The target is a CATRA-Associated Small Protein domain-containing protein from Micromonosporaceae, possibly a single domain of it: MTTAREIIFRAVAEETDLLLSRVETWQLPPDRWPAVDAALAEVAGAMAAGDAAALRSAAALLESTGPGRITRLGAEPPQGPPPPIRDRIVRIAHRRSEPPPPSPESESDGND

The starting binder is a nanobody: QVQLQESGGGLVQPGGSLRLSCAASGDTSSIYLVGWYRQAPGHQRELVAVKLRWSRAEYTESVKGRFTISRDNARKMVYLQMNSLKPEDTAVYYCNALPLEKVGGRFIQQDYWGQGTQVTVSS

Structure prediction before any mutation:
Amino acid sequence: MTTAREIIFRAVAEETDLLLSRVETWQLPPDRWPAVDAALAEVAGAMAAGDAAALRSAAALLESTGPGRITRLGAEPPQGPPPPIRDRIVRIAHRRSEPPPPSPESESDGND
Amino acid sequence: QVQLQESGGGLVQPGGSLRLSCAASGDTSSIYLVGWYRQAPGHQRELVAVKLRWSRAEYTESVKGRFTISRDNARKMVYLQMNSLKPEDTAVYYCNALPLEKVGGRFIQQDYWGQGTQVTVSS
């Protein structure tokens, strides 16, 4: 039996994966990427916890860091995700697509 | 504040179809997740369907393949198309919206419900 909590989490997780695909296409001044990375860390934590409400909030925060924010005077030219940030995006997507391990508390063990 | 009003319920024979509508009003700009729930007499309210903006809709197992949730953001409407109705689908159906509200740089989930619409599937 799939619970309402599990159904909602699955829906929010798929929505978040689609957002992550969009983040990979973003072009932002280099000084904007640290805020994106902080939001990605919150997404990763909420994904690992299986917490749909936290994931919705983290995804909204992530989306708010993207294109359409006012660019400060003197900002450097826009660029795509720096390699460490792109690596984090890949890890979030890869972890979600793997079968869950048979483990009570250690599903986030050392592979991040 | 968000206000939700369902319509489209009624009496229908087994195998029939109904389309439920949910009109949203008020501050709907931050509605991110919508859903339908139902409550039969003597049972707890249960999830039927949920939809976000881009992802596929998700359904409770008992309605997969028979029910379809959709949303029309321009008209501020949420729909539930119910096909191949069965007596066990008899319930009060509730529209649900969970907008996000930004407070102090954080997004907090809010929870709004409609008044419900009765669906009765009977010969």
């Amino acid at each position: 039996m799939t619970t309402a909590r599990e159904i909602i989490f699955r829906a929010v997780a798929e929505e978040t994966d689609l957002l992550l695909s969009r983040v990979e296409t973003w072009q932002l001044p280099p000084d904007r990427w640290p805020a994106v990375d902080a939001a990605l860390a919150e997404v990763a934590g909420a994904m690992a916890a299986g917490d749909a409400a936290a994931l919705r909030s983290a995804a909204a925060l992530l989306e708010s860091t993207g294109p359409g924010r006012i660019t400060r005077l003197g900002a450097e030219p826009p660029q795509g995700p720096p390699p460490p940030i792109r690596d984090r995006i890949v890890r979030i997507a890869h972890r979600r697509s793997e079968p869950p391990p048979p483990s009570p508390e250690s599903e986030s063990d050392g592979n991040d | 504040q968000v206000q939700l009003q369902e319509s489209g319920g009624g009496l229908v024979q087994p195998g029939g179809s109904l389309r439920l509508s949910c009109a949203a009003s008020g501050d709907t700009s931050s509605i991110y997740l919508v859903g339908w729930y139902r409550q039969a007499p003597g049972h707890q309210r249960e999830l039927v369907a949920v939809k976000l903006r881009w992802s596929r809709a998700e359904y409770t197992e008992s309605v997969k393949g028979r029910f379809t949730i959709s949303r029309d953001n321009a008209r501020k409407m949420v729909y539930l198309q119910m096909n191949s109705l069965k007596p066990e689908d008899t319930a009060v159906y509730y529209c649900n919206a969970l907008p996000l509200e930004k407070v102090g740089g954080r997004f907090i989930q809010q929870d709004y419900w409609g008044q419900g619409t009765q669906v009765t599937v009977s010969s």

The site is helical. One stretch of the target runs from Ala4 to Arg22 and includes the acidic Glu14 and Glu15; another runs from Ala53 to Ser64 and includes Arg56, Ala60 and Leu61. Numbering is sequential along each chain, not by an antibody scheme, and both chains have an Arg56.

All structures and binding outcomes here are computed, not measured. Each mutant is compared with its parent, the best design so far, which stays in place unless a mutant beats it.

## Mutant 1

How does isoleucine in place of the binder's Leu98 alter recognition of the target?

Result: Predicted recognition is about the same. In CDR3, Leu98 makes a backbone hydrogen bond to target Arg56, which isoleucine only grazes. New packing by binder Leu100 and Gln109 may compensate.

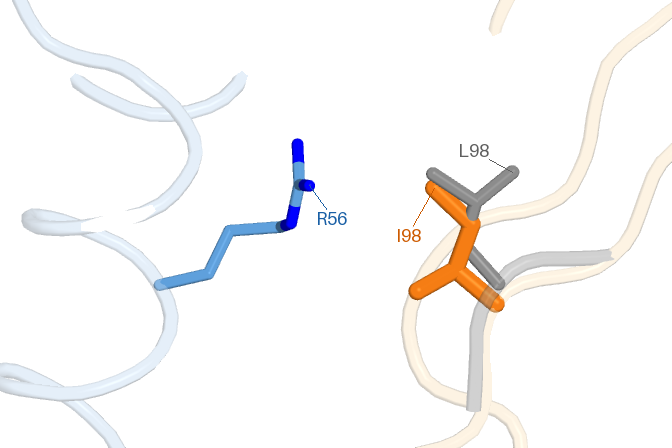
Isoleucine in place of Leu98 beside target Arg56, with the old side chain gray, the new one orange and the target blue. Each close-up shows one of several predicted models, with close polar atoms joined by dashes; the description keeps to bonds found in a majority of the models.

## Mutant 2

Is asparagine in place of the binder's Gln109 better, worse or equivalent?

Result: Equivalent, as modelled. The shorter CDR3 amide still packs and hydrogen-bonds with target Arg56, and also touches Ala53. Either length seems to serve in this parent.

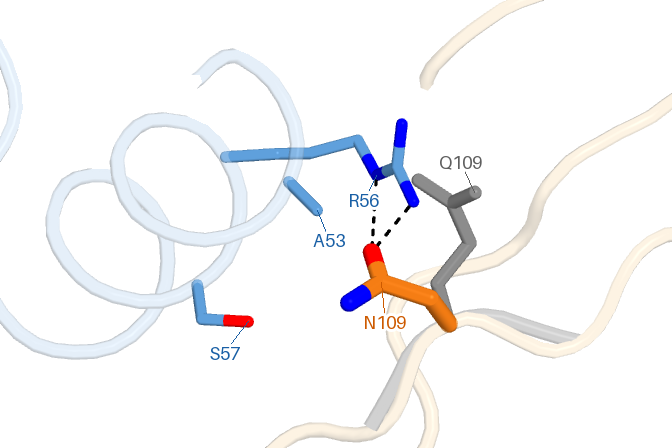
Asparagine in place of Gln109, with target Ala53, Arg56 and Ser57.

## Mutant 3

Does glycine in place of the binder's Leu52 undermine what the parent does well?

Result: Yes, predicted binding is worse. Leu52, in CDR2, rests against target Ala11, Val12 and Glu15, while glycine scarcely reaches Glu15. Binder Ser55 and Leu98 also lose hydrogen bonds. Removing the side chain entirely may leave the loop too flexible.

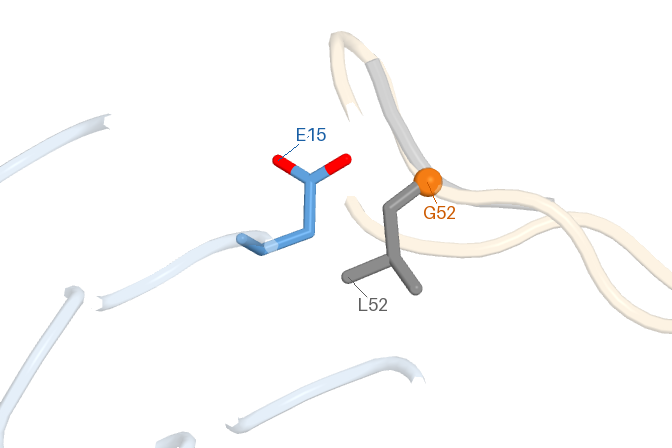
Glycine in place of Leu52 near target Glu15, with the old binder laid onto the new pose.

## Mutant 4

What does valine in place of the binder's Leu33 do to recognition?

Result: Predicted recognition is essentially unchanged. Both CDR1 side chains lie against target Arg56, so a smaller hydrophobic group appears sufficient, even though binder Ser55 loses its bond to the target's Ala11 backbone.

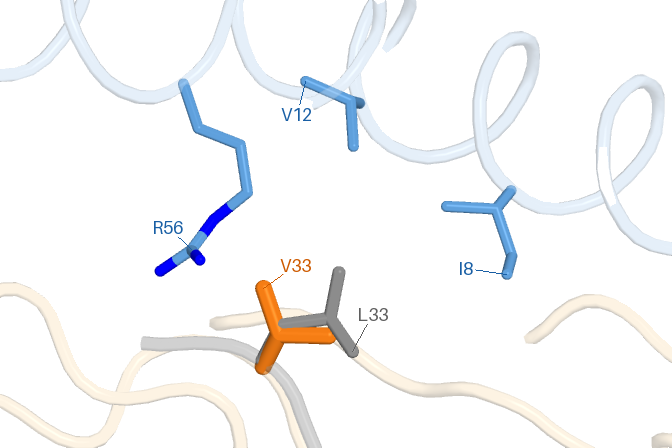
Valine in place of Leu33, with target Ile8, Val12 and Arg56.

## Mutant 5

Does tyrosine in place of the binder's Ser55 make a better, worse or equivalent binder?

Result: A far worse binder is predicted, with no reliable bound arrangement. Ser55, in CDR2, nestles against target Glu14 and Glu15, hydrogen-bonding to Glu15 and the backbone of Ala11. A ring probably cannot fit where a small hydroxyl sits so close to the helix.

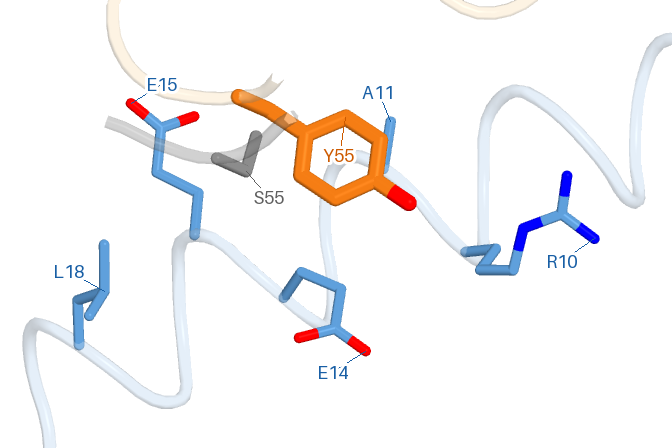
Tyrosine in place of Ser55, with target Arg10, Ala11, Glu14, Glu15 and Leu18.

## Mutant 6

Does valine in place of the binder's Leu98 undercut the parent?

Result: No, it is predicted to keep pace. Packing against target Arg56 replaces the backbone hydrogen bond, and binder Gln109 gains bonds to target Ala53 and Ser57. Position 98 seems to accept various aliphatic side chains.

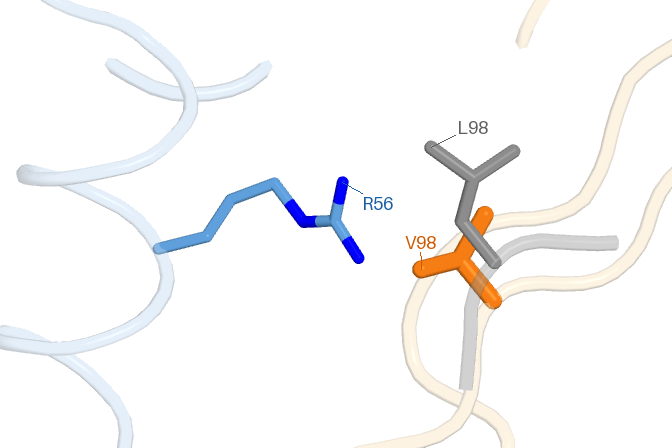
Valine in place of Leu98, beside target Arg56.

## Mutant 7

How does phenylalanine in place of the binder's Tyr32 alter recognition?

Result: Predicted recognition improves, and this mutant becomes the parent. The CDR1 tyrosine only brushes target Glu63, and phenylalanine only brushes target Arg56, against which binder Gln109 stops packing. The contacts do not explain why dropping the hydroxyl helps.

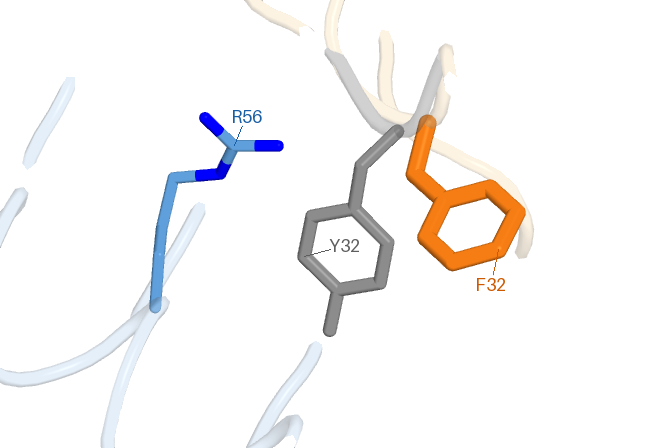
Phenylalanine in place of Tyr32 near target Arg56, with the old binder laid onto the new pose.

## Mutant 8

Is the binder better, worse or equivalent with lysine in place of Leu33, methionine in place of Arg53, phenylalanine in place of Leu100 and tryptophan in place of Gly105?

Result: Far worse, by prediction, and no convincing complex forms. In the parent, binder Arg53 makes salt bridges to target Glu15 and Glu63, which methionine cannot do. Leu33 and Leu100 lie against target Arg56, which lysine might repel, and Gly105 grazes target Leu61. No one edit can be blamed.

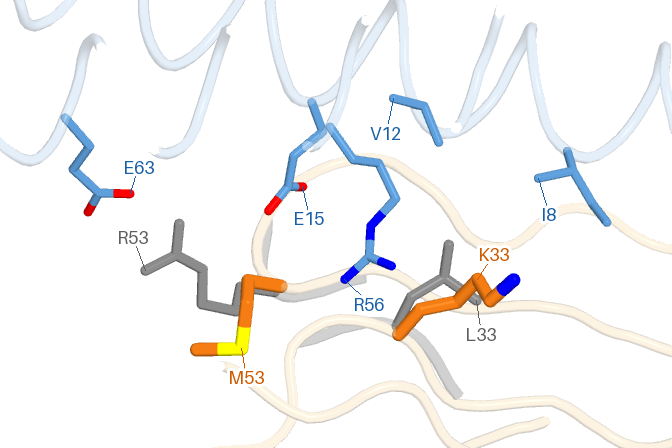
Methionine in place of Arg53 and lysine in place of Leu33, laid onto the parent's pose, with target Ile8, Val12, Glu15, Arg56 and Glu63.

## Mutant 9

Does valine in place of the binder's Ile108 undermine the parent?

Result: No, predicted binding holds level. Neither CDR3 side chain touches the target consistently, which probably explains the indifference.

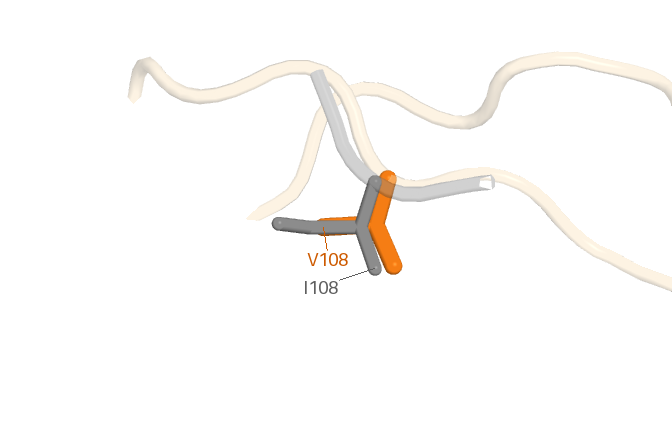
Valine in place of Ile108, with no target residue close enough to draw.

## Mutant 10

How does recognition change when the binder has isoleucine in place of Leu52, lysine in place of Arg53, threonine in place of Glu58 and leucine in place of Phe107?

Result: Predicted recognition worsens sharply, leaving no dependable pose. The edits reach both stretches of the site. In the parent, Leu52 and Arg53 engage target Glu15, Glu58 pairs with target Arg10, and Phe107 covers target Ala60, Leu61 and Ser64. Threonine gives up a charge, and the other changes of shape may add to the cost.

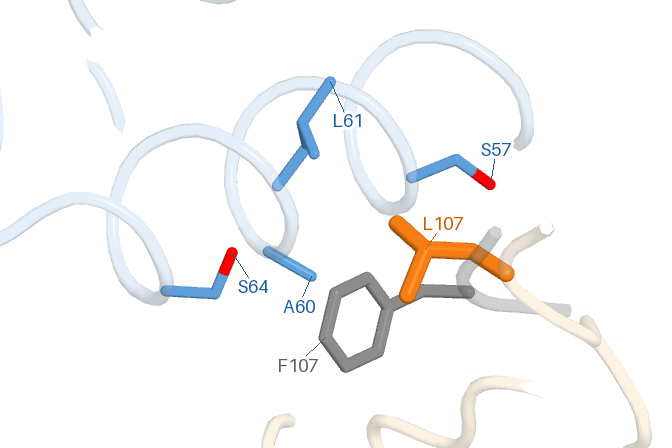
Leucine in place of Phe107, with target Ser57, Ala60, Leu61 and Ser64.

## Mutant 11

With Phe32 now in the binder, is asparagine in place of Gln109 better, worse or equivalent?

Result: Worse, as modelled. The hydrogen bond to target Arg56 survives, but binder Phe107 loses its backbone bond to target Ser57 and its contact with Ser64. The shorter amide may shift CDR3, so an edit that is neutral in one parent can be costly in another.

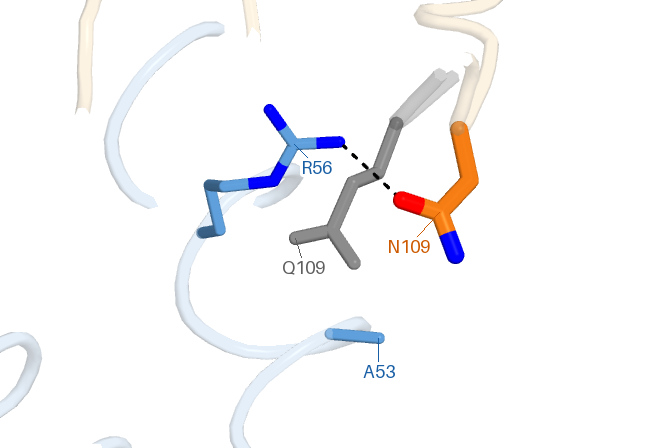
Asparagine in place of Gln109, with target Ala53 and Arg56.

## Mutant 12

Does valine in place of the binder's Leu100 erode the parent's strengths?

Result: Yes, predicted binding falls. Valine keeps this CDR3 position against target Arg56 and adds contact with Ala60, so the contacts offer no explanation for the decline.

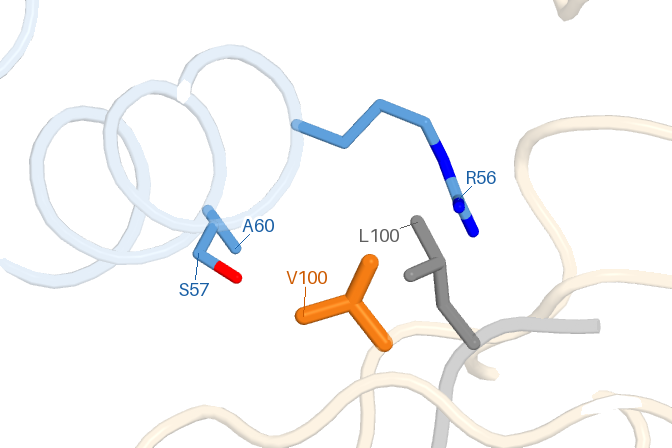
Valine in place of Leu100, with target Arg56, Ser57 and Ala60.

## Mutant 13

How does leucine in place of the binder's Lys102 affect recognition?

Result: Predicted recognition stays about level. This CDR3 position has no lasting target contact in either form, so its charge appears to matter little.

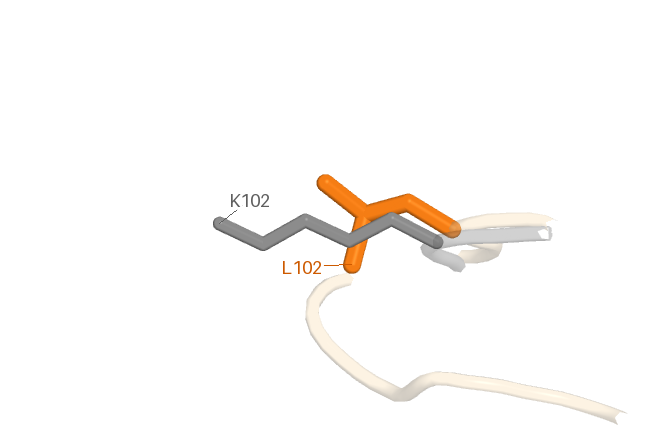
Leucine in place of Lys102, with no target residue near enough to show.

## Mutant 14

Is the binder better, worse or equivalent with tyrosine in place of each of Leu52, Leu98, Gly105 and Arg106?

Result: A far worse binder is predicted. Tyr52 keeps leucine's contacts, and Tyr98 trades the backbone bond to target Arg56 for packing. Tyr105 and Tyr106 make no sustained contact, and the salt bridge from Arg106 to target Glu42 disappears. That loss or the added bulk could be responsible.

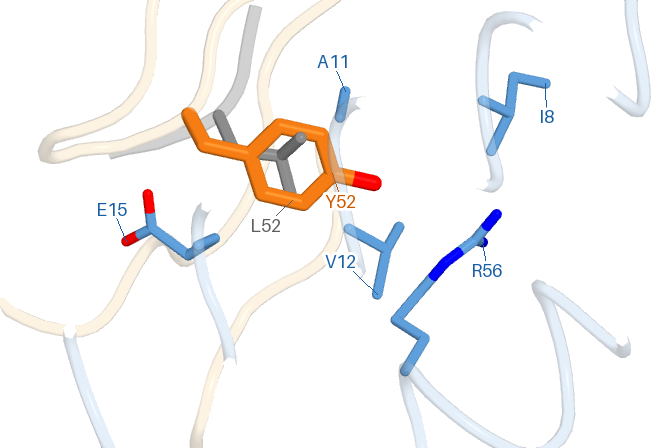
Tyrosine in place of Leu52, with target Ile8, Ala11, Val12, Glu15 and Arg56.

## Mutant 15

Is the parent undermined by alanine in place of the binder's Leu52, arginine in place of Trp54, isoleucine in place of Leu98 and valine in place of Leu100?

Result: No, the mutant is predicted to build on it and becomes the parent. In CDR2, Trp54 packs against target Glu15, Leu18, Leu19 and Arg22. Arg54 keeps the backbone bond to Glu15 and forms a salt bridge with it, despite the like charge of target Arg22 nearby. Binder Arg53 loses its own bridge to Glu15, and Ser55 loses a bond there.

Ala52 touches only Glu15, while binder Phe32 now packs against target Val12, Glu15 and Arg56, perhaps using the room leucine vacates. Ile98 meets target Arg56, and Val100 meets Ala60. The gain belongs to the combination: alone, in earlier parents, Ile98 is neutral and Val100 unfavorable.

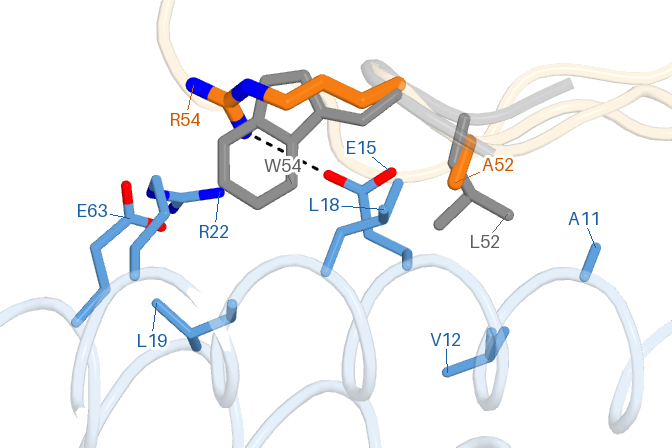
Arginine in place of Trp54 and alanine in place of Leu52, with target Ala11, Val12, Glu15, Leu18, Leu19, Arg22 and Glu63.

## Mutant 16

How is recognition altered when the binder has lysine in place of Phe32, phenylalanine in place of Arg54, histidine in place of Arg56 and leucine in place of Phe107?

Result: Predicted recognition worsens. Lys32 gains a salt bridge to target Glu63 but gives up the ring's packing on Val12, Glu15, Arg56 and Ala59. Phe54 and His56 keep their backbone bonds but lose the salt bridges to target Glu15 and Glu14, respectively. Leu107 touches the same residues as phenylalanine. Lost packing and charge pairing are plausible causes, though neither is isolated.

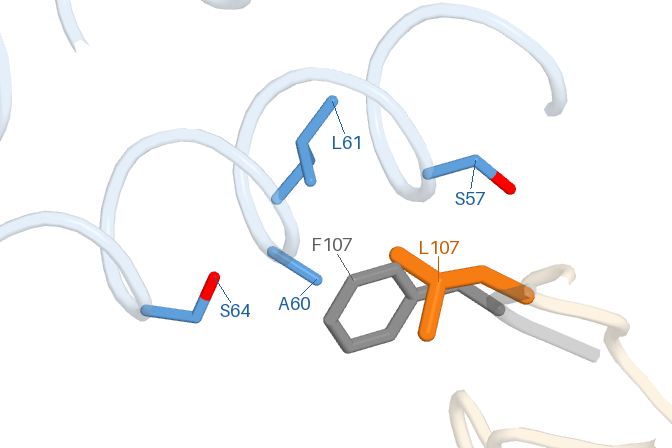
Leucine in place of Phe107, beside target Ser57, Ala60, Leu61 and Ser64.

## What this target wants

The best design overall is mutant 15, predicted to bind better than the start. It carries Phe32, Ala52, Arg54, Ile98 and Val100: QVQLQESGGGLVQPGGSLRLSCAASGDTSSIFLVGWYRQAPGHQRELVAVKARRSRAEYTESVKGRFTISRDNARKMVYLQMNSLKPEDTAVYYCNAIPVEKVGGRFIQQDYWGQGTQVTVSS

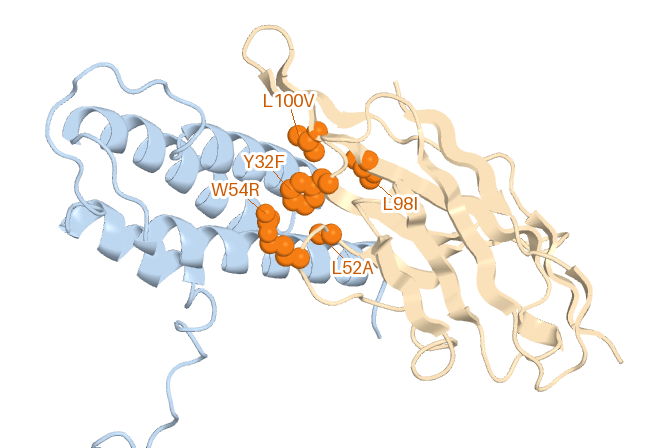
The final complex, with the target pale blue, the binder pale orange and side chains that differ from the start as orange spheres.

The predictions favor a CDR2 that complements the target's charges: binder Arg53 with Glu63, Arg54 with Glu15, Arg56 with Glu14, and Glu58 with Arg10. Backbone hydrogen bonds and a small, polar Ser55 hold this loop against the helix. The charge pairs are only ever edited alongside other positions, so their individual worth is uncertain.

Elsewhere, the predictions favor hydrophobic packing. Binder Phe32 spans both stretches of the site, with alanine at 52 apparently leaving it room, and Leu47 and Val50 cover target Ile7. In CDR3, aliphatic residues at 98 and 100 and the ring of Phe107 lie along the target from Arg56 to Leu61, while Gln109 supplies hydrogen bonds. Positions 102 and 108 tolerate the edits tried.

The predictions argue against a bulky ring at 55, glycine at 52, asparagine at 109 once Phe32 is present, and valine at 100 on its own. Combinations that remove salt bridges while adding aromatic bulk also fare poorly.